The target is a bacterial rhodanese domain-containing protein.

Target sequence: MIGGMKAWHAAGFSTERIGQMSVHELNERKSSLQVLDVRSPGEWKKGHVPGARHVYVPELGKRIGELDRNKQTAVYCGSGYRASIATSILKPQGFKELWNIPGSWEAWKKAKLPVEGADSE

Starting minibinder sequence: DYYYDYEIIKEIIKYLEQKKIIKNNPEVKQIIKLLQQLIKKKKFNEEVGDVLIALFALVKFWDDGAISEEAASENLKKFIEFLKKFLN

Co-folded model of the target and the binder:
């Protein structure tokens, strides 16, 4: 409603220079990829993509060294805004192949794909 | 799910004003004015909150030395355009 991803792209934020991978493709490939969840710790604890690595996006600058720049890396957040900034910053840092996940976690959940780490207590 | 209001906007403004090199950047000055307009107009929702965390992360990247001031300014101009359209 309020601007949405269309307005975000019109403002000049773009994922055109990186790959686009659907949630279904991610589900099939996730065990062979570096999958990066840049959402908040609270969102992470409520469930995430199986095998994902968590790096809260404001902390990513200090934690880039924990990631393998030579691995294909899929980045997601809740709906796309945070992942868009994350990928735009990782690309100049020498990450060889970056993938955006259209719809991010919202698309993953709507597709009813597997969830890891859901809090049960 | 995360609940955003103008208190988080005030916290971001406070962060942007902490360091001389950050607060004196022309794009940061414009961002602060737009954030103050968000507070005044009381335009909040979860989507705005996610955008603001993305903005905060960008400036932290610059503050942490992960990107240059030039790269930060280039992206801040895009945030300025997004926020201007949202506030209109």

All structures and binding outcomes here are computed predictions, and none has been measured experimentally.

## Design 1

What affinity change is expected from the binder mutations E47D and F79W? A large decrease.

In the starting design, E47 on helix 4 hydrogen-bonds to the target's Y81 and G4 backbone, while F79 on helix 5 rests against the target's W8, F13 and I85. Aspartate may fall short of those partners, or tryptophan may crowd its site, but the variant has no reliable pose to tell us which.

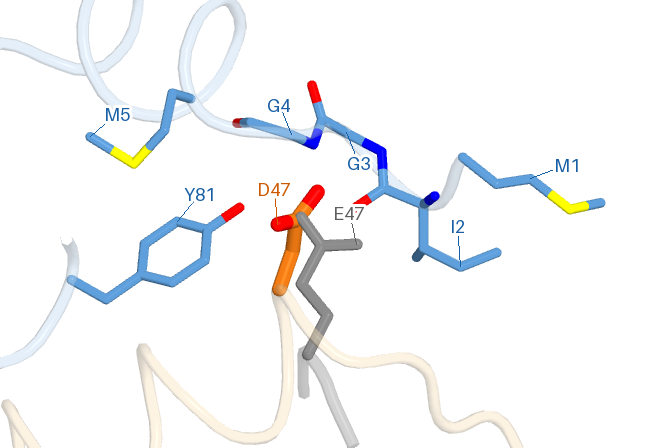
E47D laid onto the earlier pose near the target's I2, G4 and Y81, with the old side chain gray, the new one orange and target residues blue. Here and below, any dashes link polar atoms that lie close in one sampled model; the description keeps to bonds found in a majority of the models.

## Design 2

Would you expect I53L with E81A to loosen the binder's hold? Yes, the predicted hold loosens sharply.

The binder's I53, on helix 4, lies against the target's P58 and R82, whereas its E81, on helix 5, only grazes the target's A11. The change in branching at the more engaged position 53 is a plausible culprit, though no dependable pose emerges and the mutations are not separated.

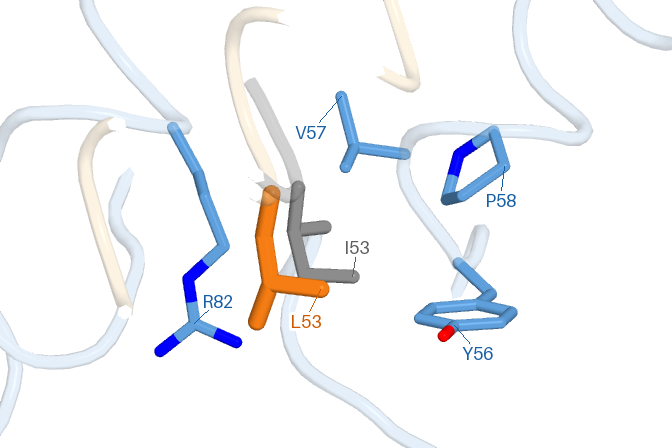
I53L beside the target's Y56, P58 and R82.

## Design 3

Is the predicted effect of D50M, A66L and F79M on affinity positive, negative or null? Strongly negative.

Methionine cannot keep the salt bridge between the binder's D50, on helix 4, and the target's R82. The design also removes the F79 ring and enlarges A66, a loop residue next to the target's G61. Losing the charge pair could be costly, but with no trustworthy pose the blame stays shared.

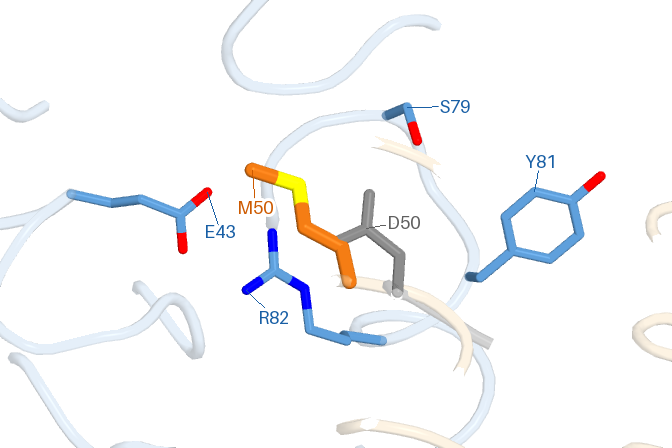
D50M near the target's S79, Y81 and R82.

## Design 4

With I53E and N75H, the variant binds about as well as the running best: true or false? False; it is predicted to bind better.

Where isoleucine offered only nonpolar contact, E53 forms a salt bridge with the target's R82 and a hydrogen bond to its Y56, despite the like charge of the target's E43 nearby. On helix 5, N75 hardly reached the target, but H75 lies against its S84 and I85 and hydrogen-bonds to S88. The pose shifts, and the binder's E47 gives up its hydrogen bonds. Both mutations are carried forward.

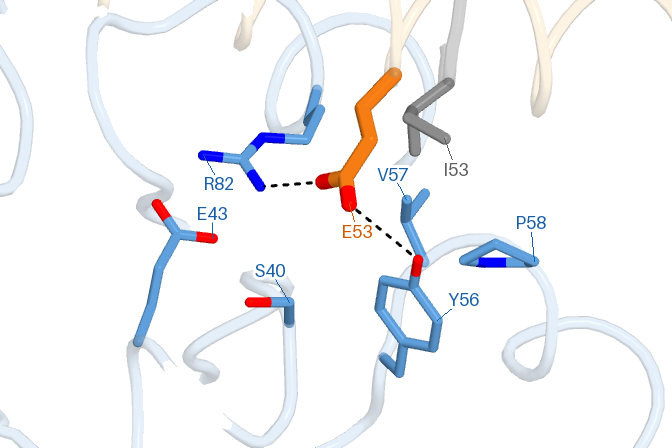
I53E among the target's E43, Y56 and R82.

## Design 5

How is affinity expected to change with V51F, L58H and H75W? It falls steeply.

On helix 4, F51 adds the target's W8 to valine's contact with Y81, but H58 nearly loses leucine's contact with the target's I85. W75 still touches the target's S88, without the hydrogen bond. The pose shifts, and the added aromatic bulk seems a poor trade for the lost fit.

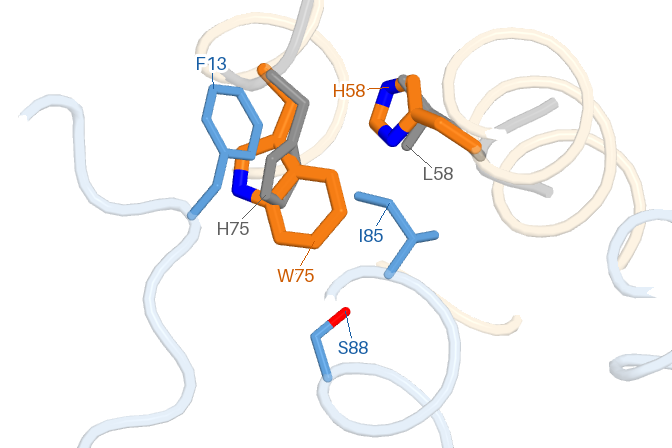
H75W and L58H near the target's F13, I85 and S88, with the old binder laid onto the new pose.

## Design 6

Should E53L alone weaken the binder's grip? Yes, the modelled grip weakens greatly.

Leucine still touches the target's R82 but loses the salt bridge, along with the hydrogen bond to the target's Y56. This single mutation suggests that those polar interactions far outweigh any repulsion from the target's E43.

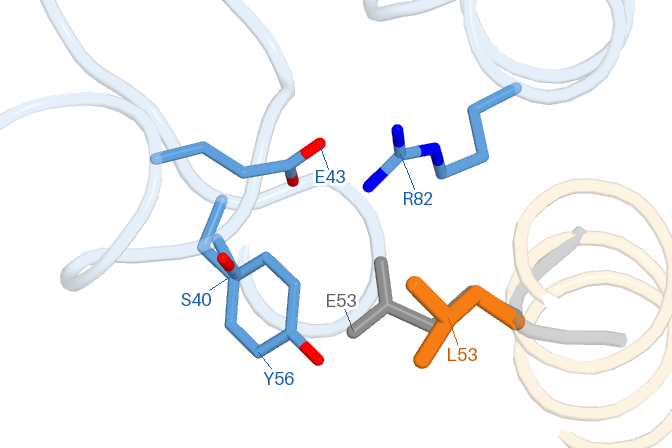
E53L facing the target's E43, Y56 and R82.

## Design 7

Does A57M have a positive, negative or null effect on predicted affinity? A negative one.

The binder's A57, on helix 4, sits against the target's V57, and methionine extends that contact to P58. Touching more does not guarantee fitting better: a small side chain probably lets the helix settle closer here.

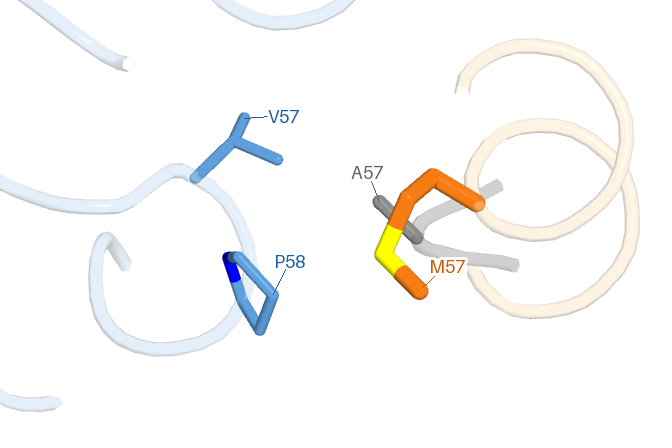
A57M against the target's V57 and P58.

## Design 8

True or false: K19R with E53Q leaves binding about where it is? False; predicted binding is worse.

Binder position 19, in a loop, has no lasting target contact with either side chain. Q53 hydrogen-bonds to the target's R82, but the salt bridge and the bond to the target's Y56 disappear. Alongside E53L, this suggests that the negative charge matters and that a neutral amide only partly replaces it.

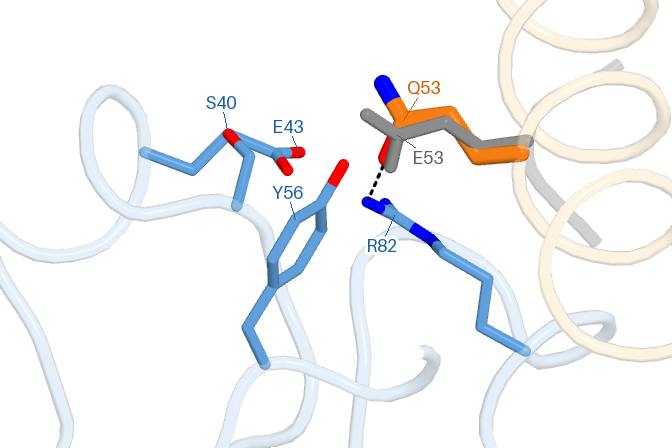
E53Q near the target's E43, Y56 and R82.

## Design 9

What is the expected affinity change for K60I? An increase.

Both lysine and isoleucine at this helix 4 position merely brush the target's P58, so direct contact explains little. Elsewhere, the binder's F56 and I67 gain contact with the target's P58 and I89 respectively, and its E47 again hydrogen-bonds to the target's Y81. Removing a charge beside a nonpolar patch may improve the seating. K60I joins the running best.

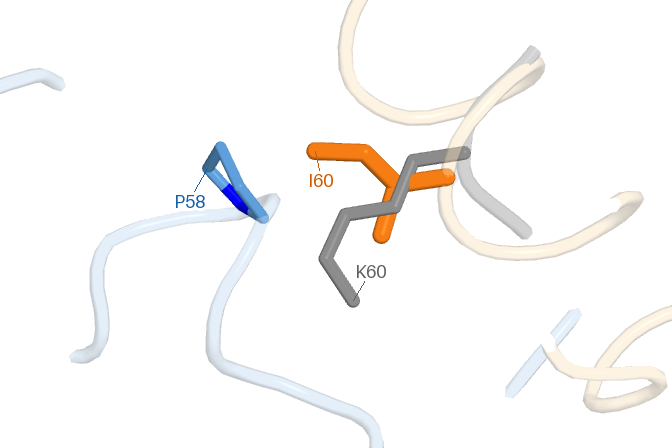
K60I next to the target's P58.

## Design 10

Would L58Y, H75T and F79I together loosen the hold? Yes, the computed hold is far looser.

In the running best, all three binder residues touch the target's I85, and H75 also hydrogen-bonds to the target's S88. Enlarging one while shrinking the others probably spoils their joint fit, although no convincing pose is available to show how.

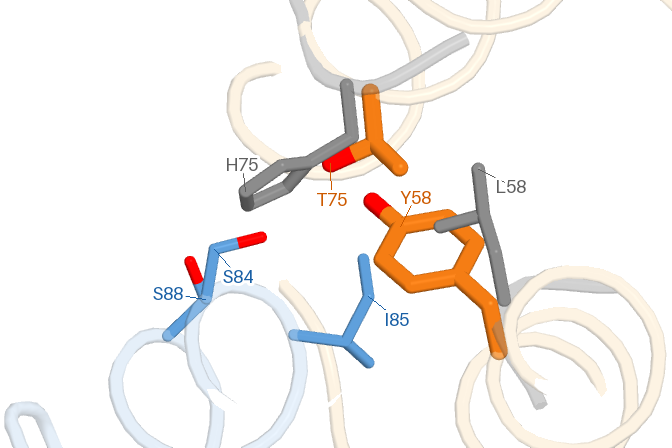
H75T and L58Y laid onto the earlier pose, near the target's S84, I85 and S88.

## Design 11

Is the modelled effect of E47M with H75F positive, negative or null? Heavily negative.

M47 loses glutamate's hydrogen bond to the target's Y81 and scarcely reaches it. F75 covers the same target residues as histidine, S84, I85 and S88, but cannot hydrogen-bond to S88. A ring alone may be insufficient there, though either mutation could contribute.

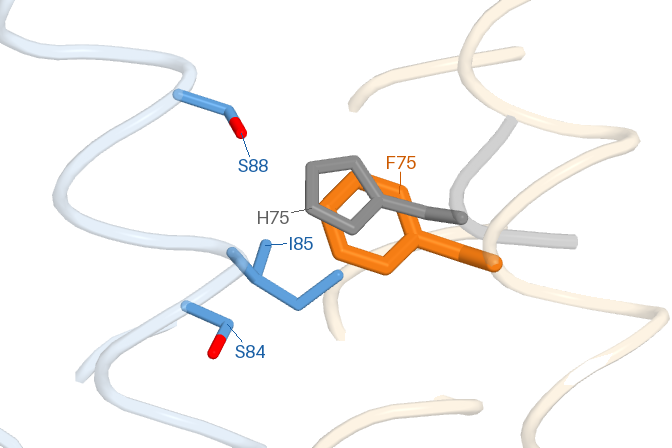
H75F over the target's S84, I85 and S88.

## Design 12

The L58I variant and the running best bind about equally: true or false? False; the variant is predicted to bind worse.

Both side chains rest on the target's I85, so the contacts do not explain the difference. Isoleucine branches closer to the backbone, which may suit the helix or the local packing less well.

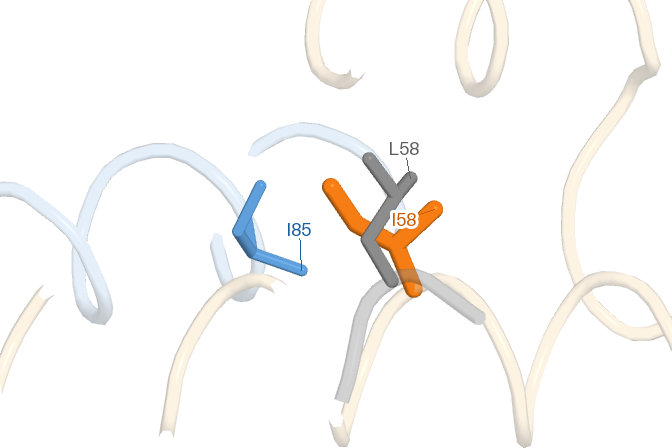
L58I against the target's I85.

## Design 13

Which way is affinity expected to move with E46Y, A66L and I67M? It rises.

The binder's E46, on helix 4, sat near the target's like-charged E43 and E106. Y46 removes that likely repulsion, hydrogen-bonds to E43 and lies against the target's G78 and E106. In the binder's loop, L66 reaches the target's G61 and I89, which alanine hardly engaged, and M67 adds I85 to isoleucine's contact with I89. Their separate contributions are unknown, and all three are carried forward.

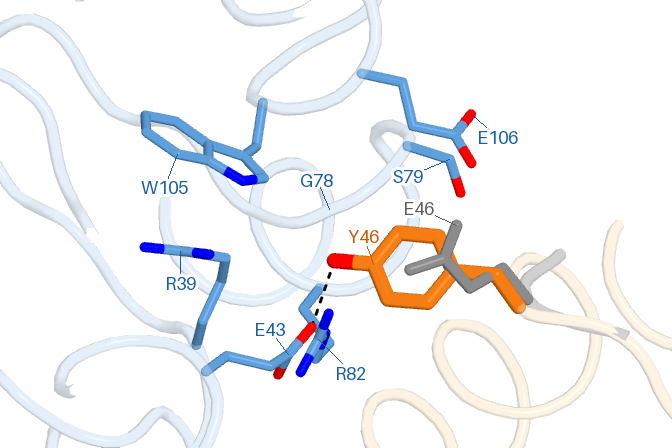
E46Y among the target's E43, G78 and E106.

## Design 14

Would you expect Y3H, L38I and L58M to slacken the binder's hold? Yes, it is predicted to slacken.

Binder positions 3, in a loop, and 38, on helix 3, make no sustained target contact before or after. M58 still meets the target's I85, but the binder's M67 loses I85 and I89. Methionine may disturb this cluster, though indirect effects of the other mutations remain possible.

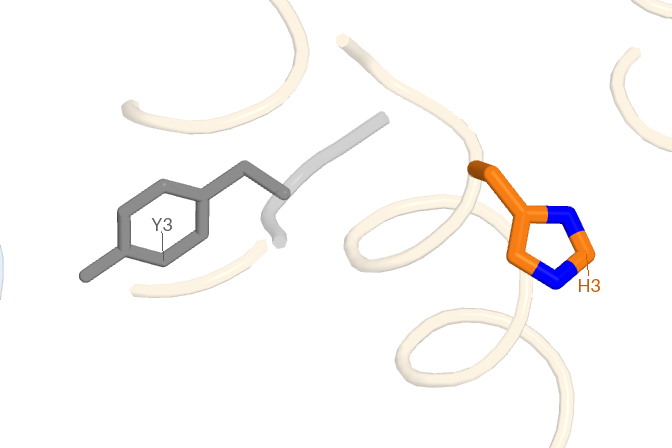
Y3H, with the old binder laid onto the new pose and no target residue close enough to draw.

## Design 15

Positive, negative or null: what do D50E and L66F do to predicted affinity? The effect is negative, and large.

The binder's D50 hydrogen-bonds to the backbone of the target's S79, G80 and R82. The longer E50 keeps the S79 bonds and the R82 salt bridge, but loses the other backbone bonds and approaches the target's acidic E43 and E106. F66 loses the target's I89, and as the pose shifts, the binder's Y46 loses its packing. Aspartate's short reach appears to matter, although L66F may share the blame.

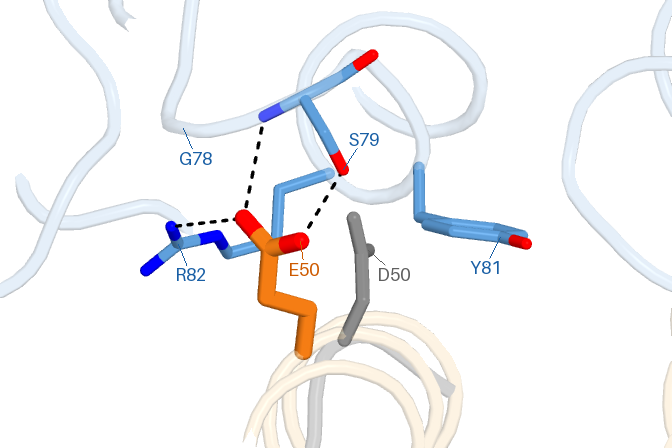
D50E near the target's S79, Y81 and R82, with the old binder laid onto the new pose.

## Design 16

True or false: the variant with Y46R and E47S matches the running best? False; its modelled binding is weaker.

R46 forms a salt bridge with the target's E43 but gives up tyrosine's packing, while S47 no longer reaches the target's Y81. The binder's D50 also loses backbone hydrogen bonds to the target's S79 and G80. The new charge pair apparently cannot repay these losses.

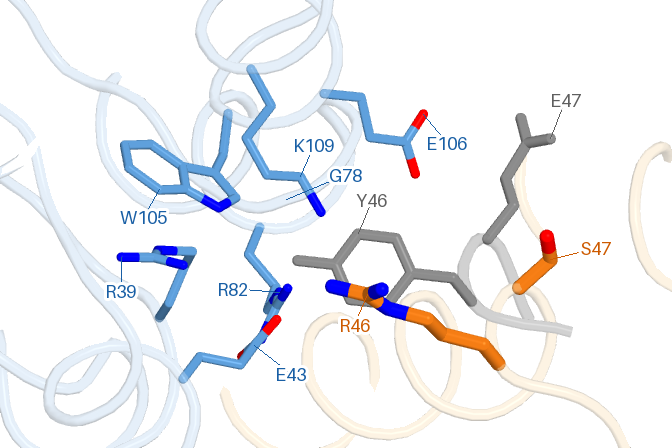
Y46R and E47S, with the target's E43, G78 and E106.

## Design 17

What change in affinity is expected from Y3K and V51I? None to speak of.

Binder position 3 remains out of steady contact, and I51 leans on the target's Y81 as valine did, while the binder's E47 loses that contact. The extra carbon seems tolerated without benefit, and neither mutation is kept.

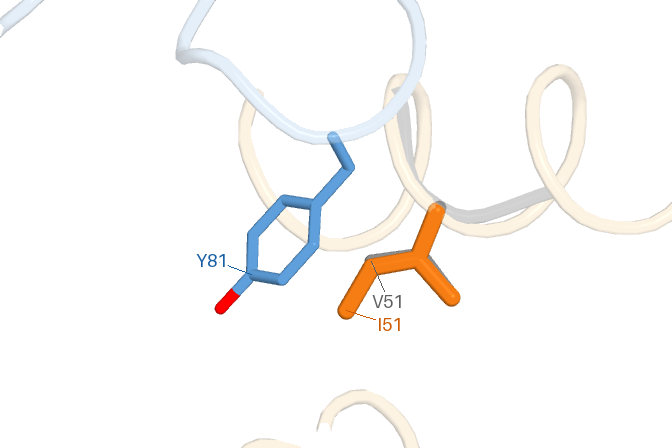
V51I beside the target's Y81.

## What this target wants

Design 13 is the best overall, combining E46Y, I53E, K60I, A66L, I67M and N75H. Its interface is modelled with confidence, and it is predicted to bind far better than the starting design.

Final sequence: DYYYDYEIIKEIIKYLEQKKIIKNNPEVKQIIKLLQQLIKKKKFNYEVGDVLEALFALVIFWDDGLMSEEAASEHLKKFIEFLKKFLN

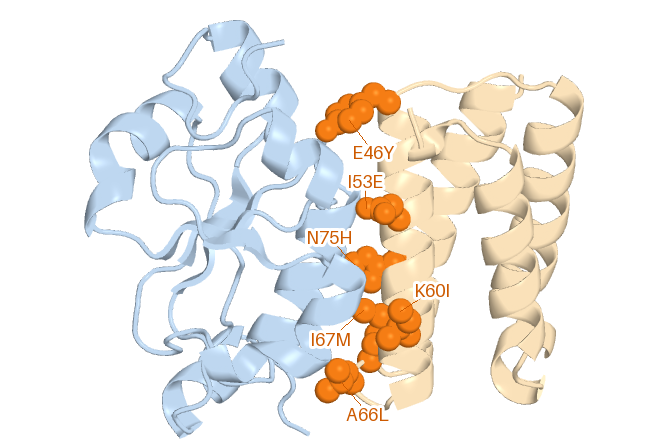
The final complex, with the target pale blue, the binder pale orange and side chains that differ from the start as orange spheres.

The predictions favor acidic binder residues around the target's R82: a short aspartate at 50 that also bonds to the target's backbone, and a glutamate at 53 that also reaches its Y56. Beside the target's E43 and E106, they favor tyrosine at binder position 46. At 75 they favor histidine, which both packs and hydrogen-bonds to the target's S88.

The remaining preferences are mostly nonpolar. The binder's L58, F61, L66, M67 and F79 cover the target's patch around I85 and I89, I60 sits by its P58, and valine or isoleucine at 51 meets its Y81.

Single mutations argue against leucine at 53, methionine at 57 and isoleucine at 58. Less directly, the predictions discourage neutralizing or lengthening D50, adding aromatic bulk at 51, 58 or 66, and replacing E47, H75 or F79, since each such design is predicted to bind worse but carries other mutations too.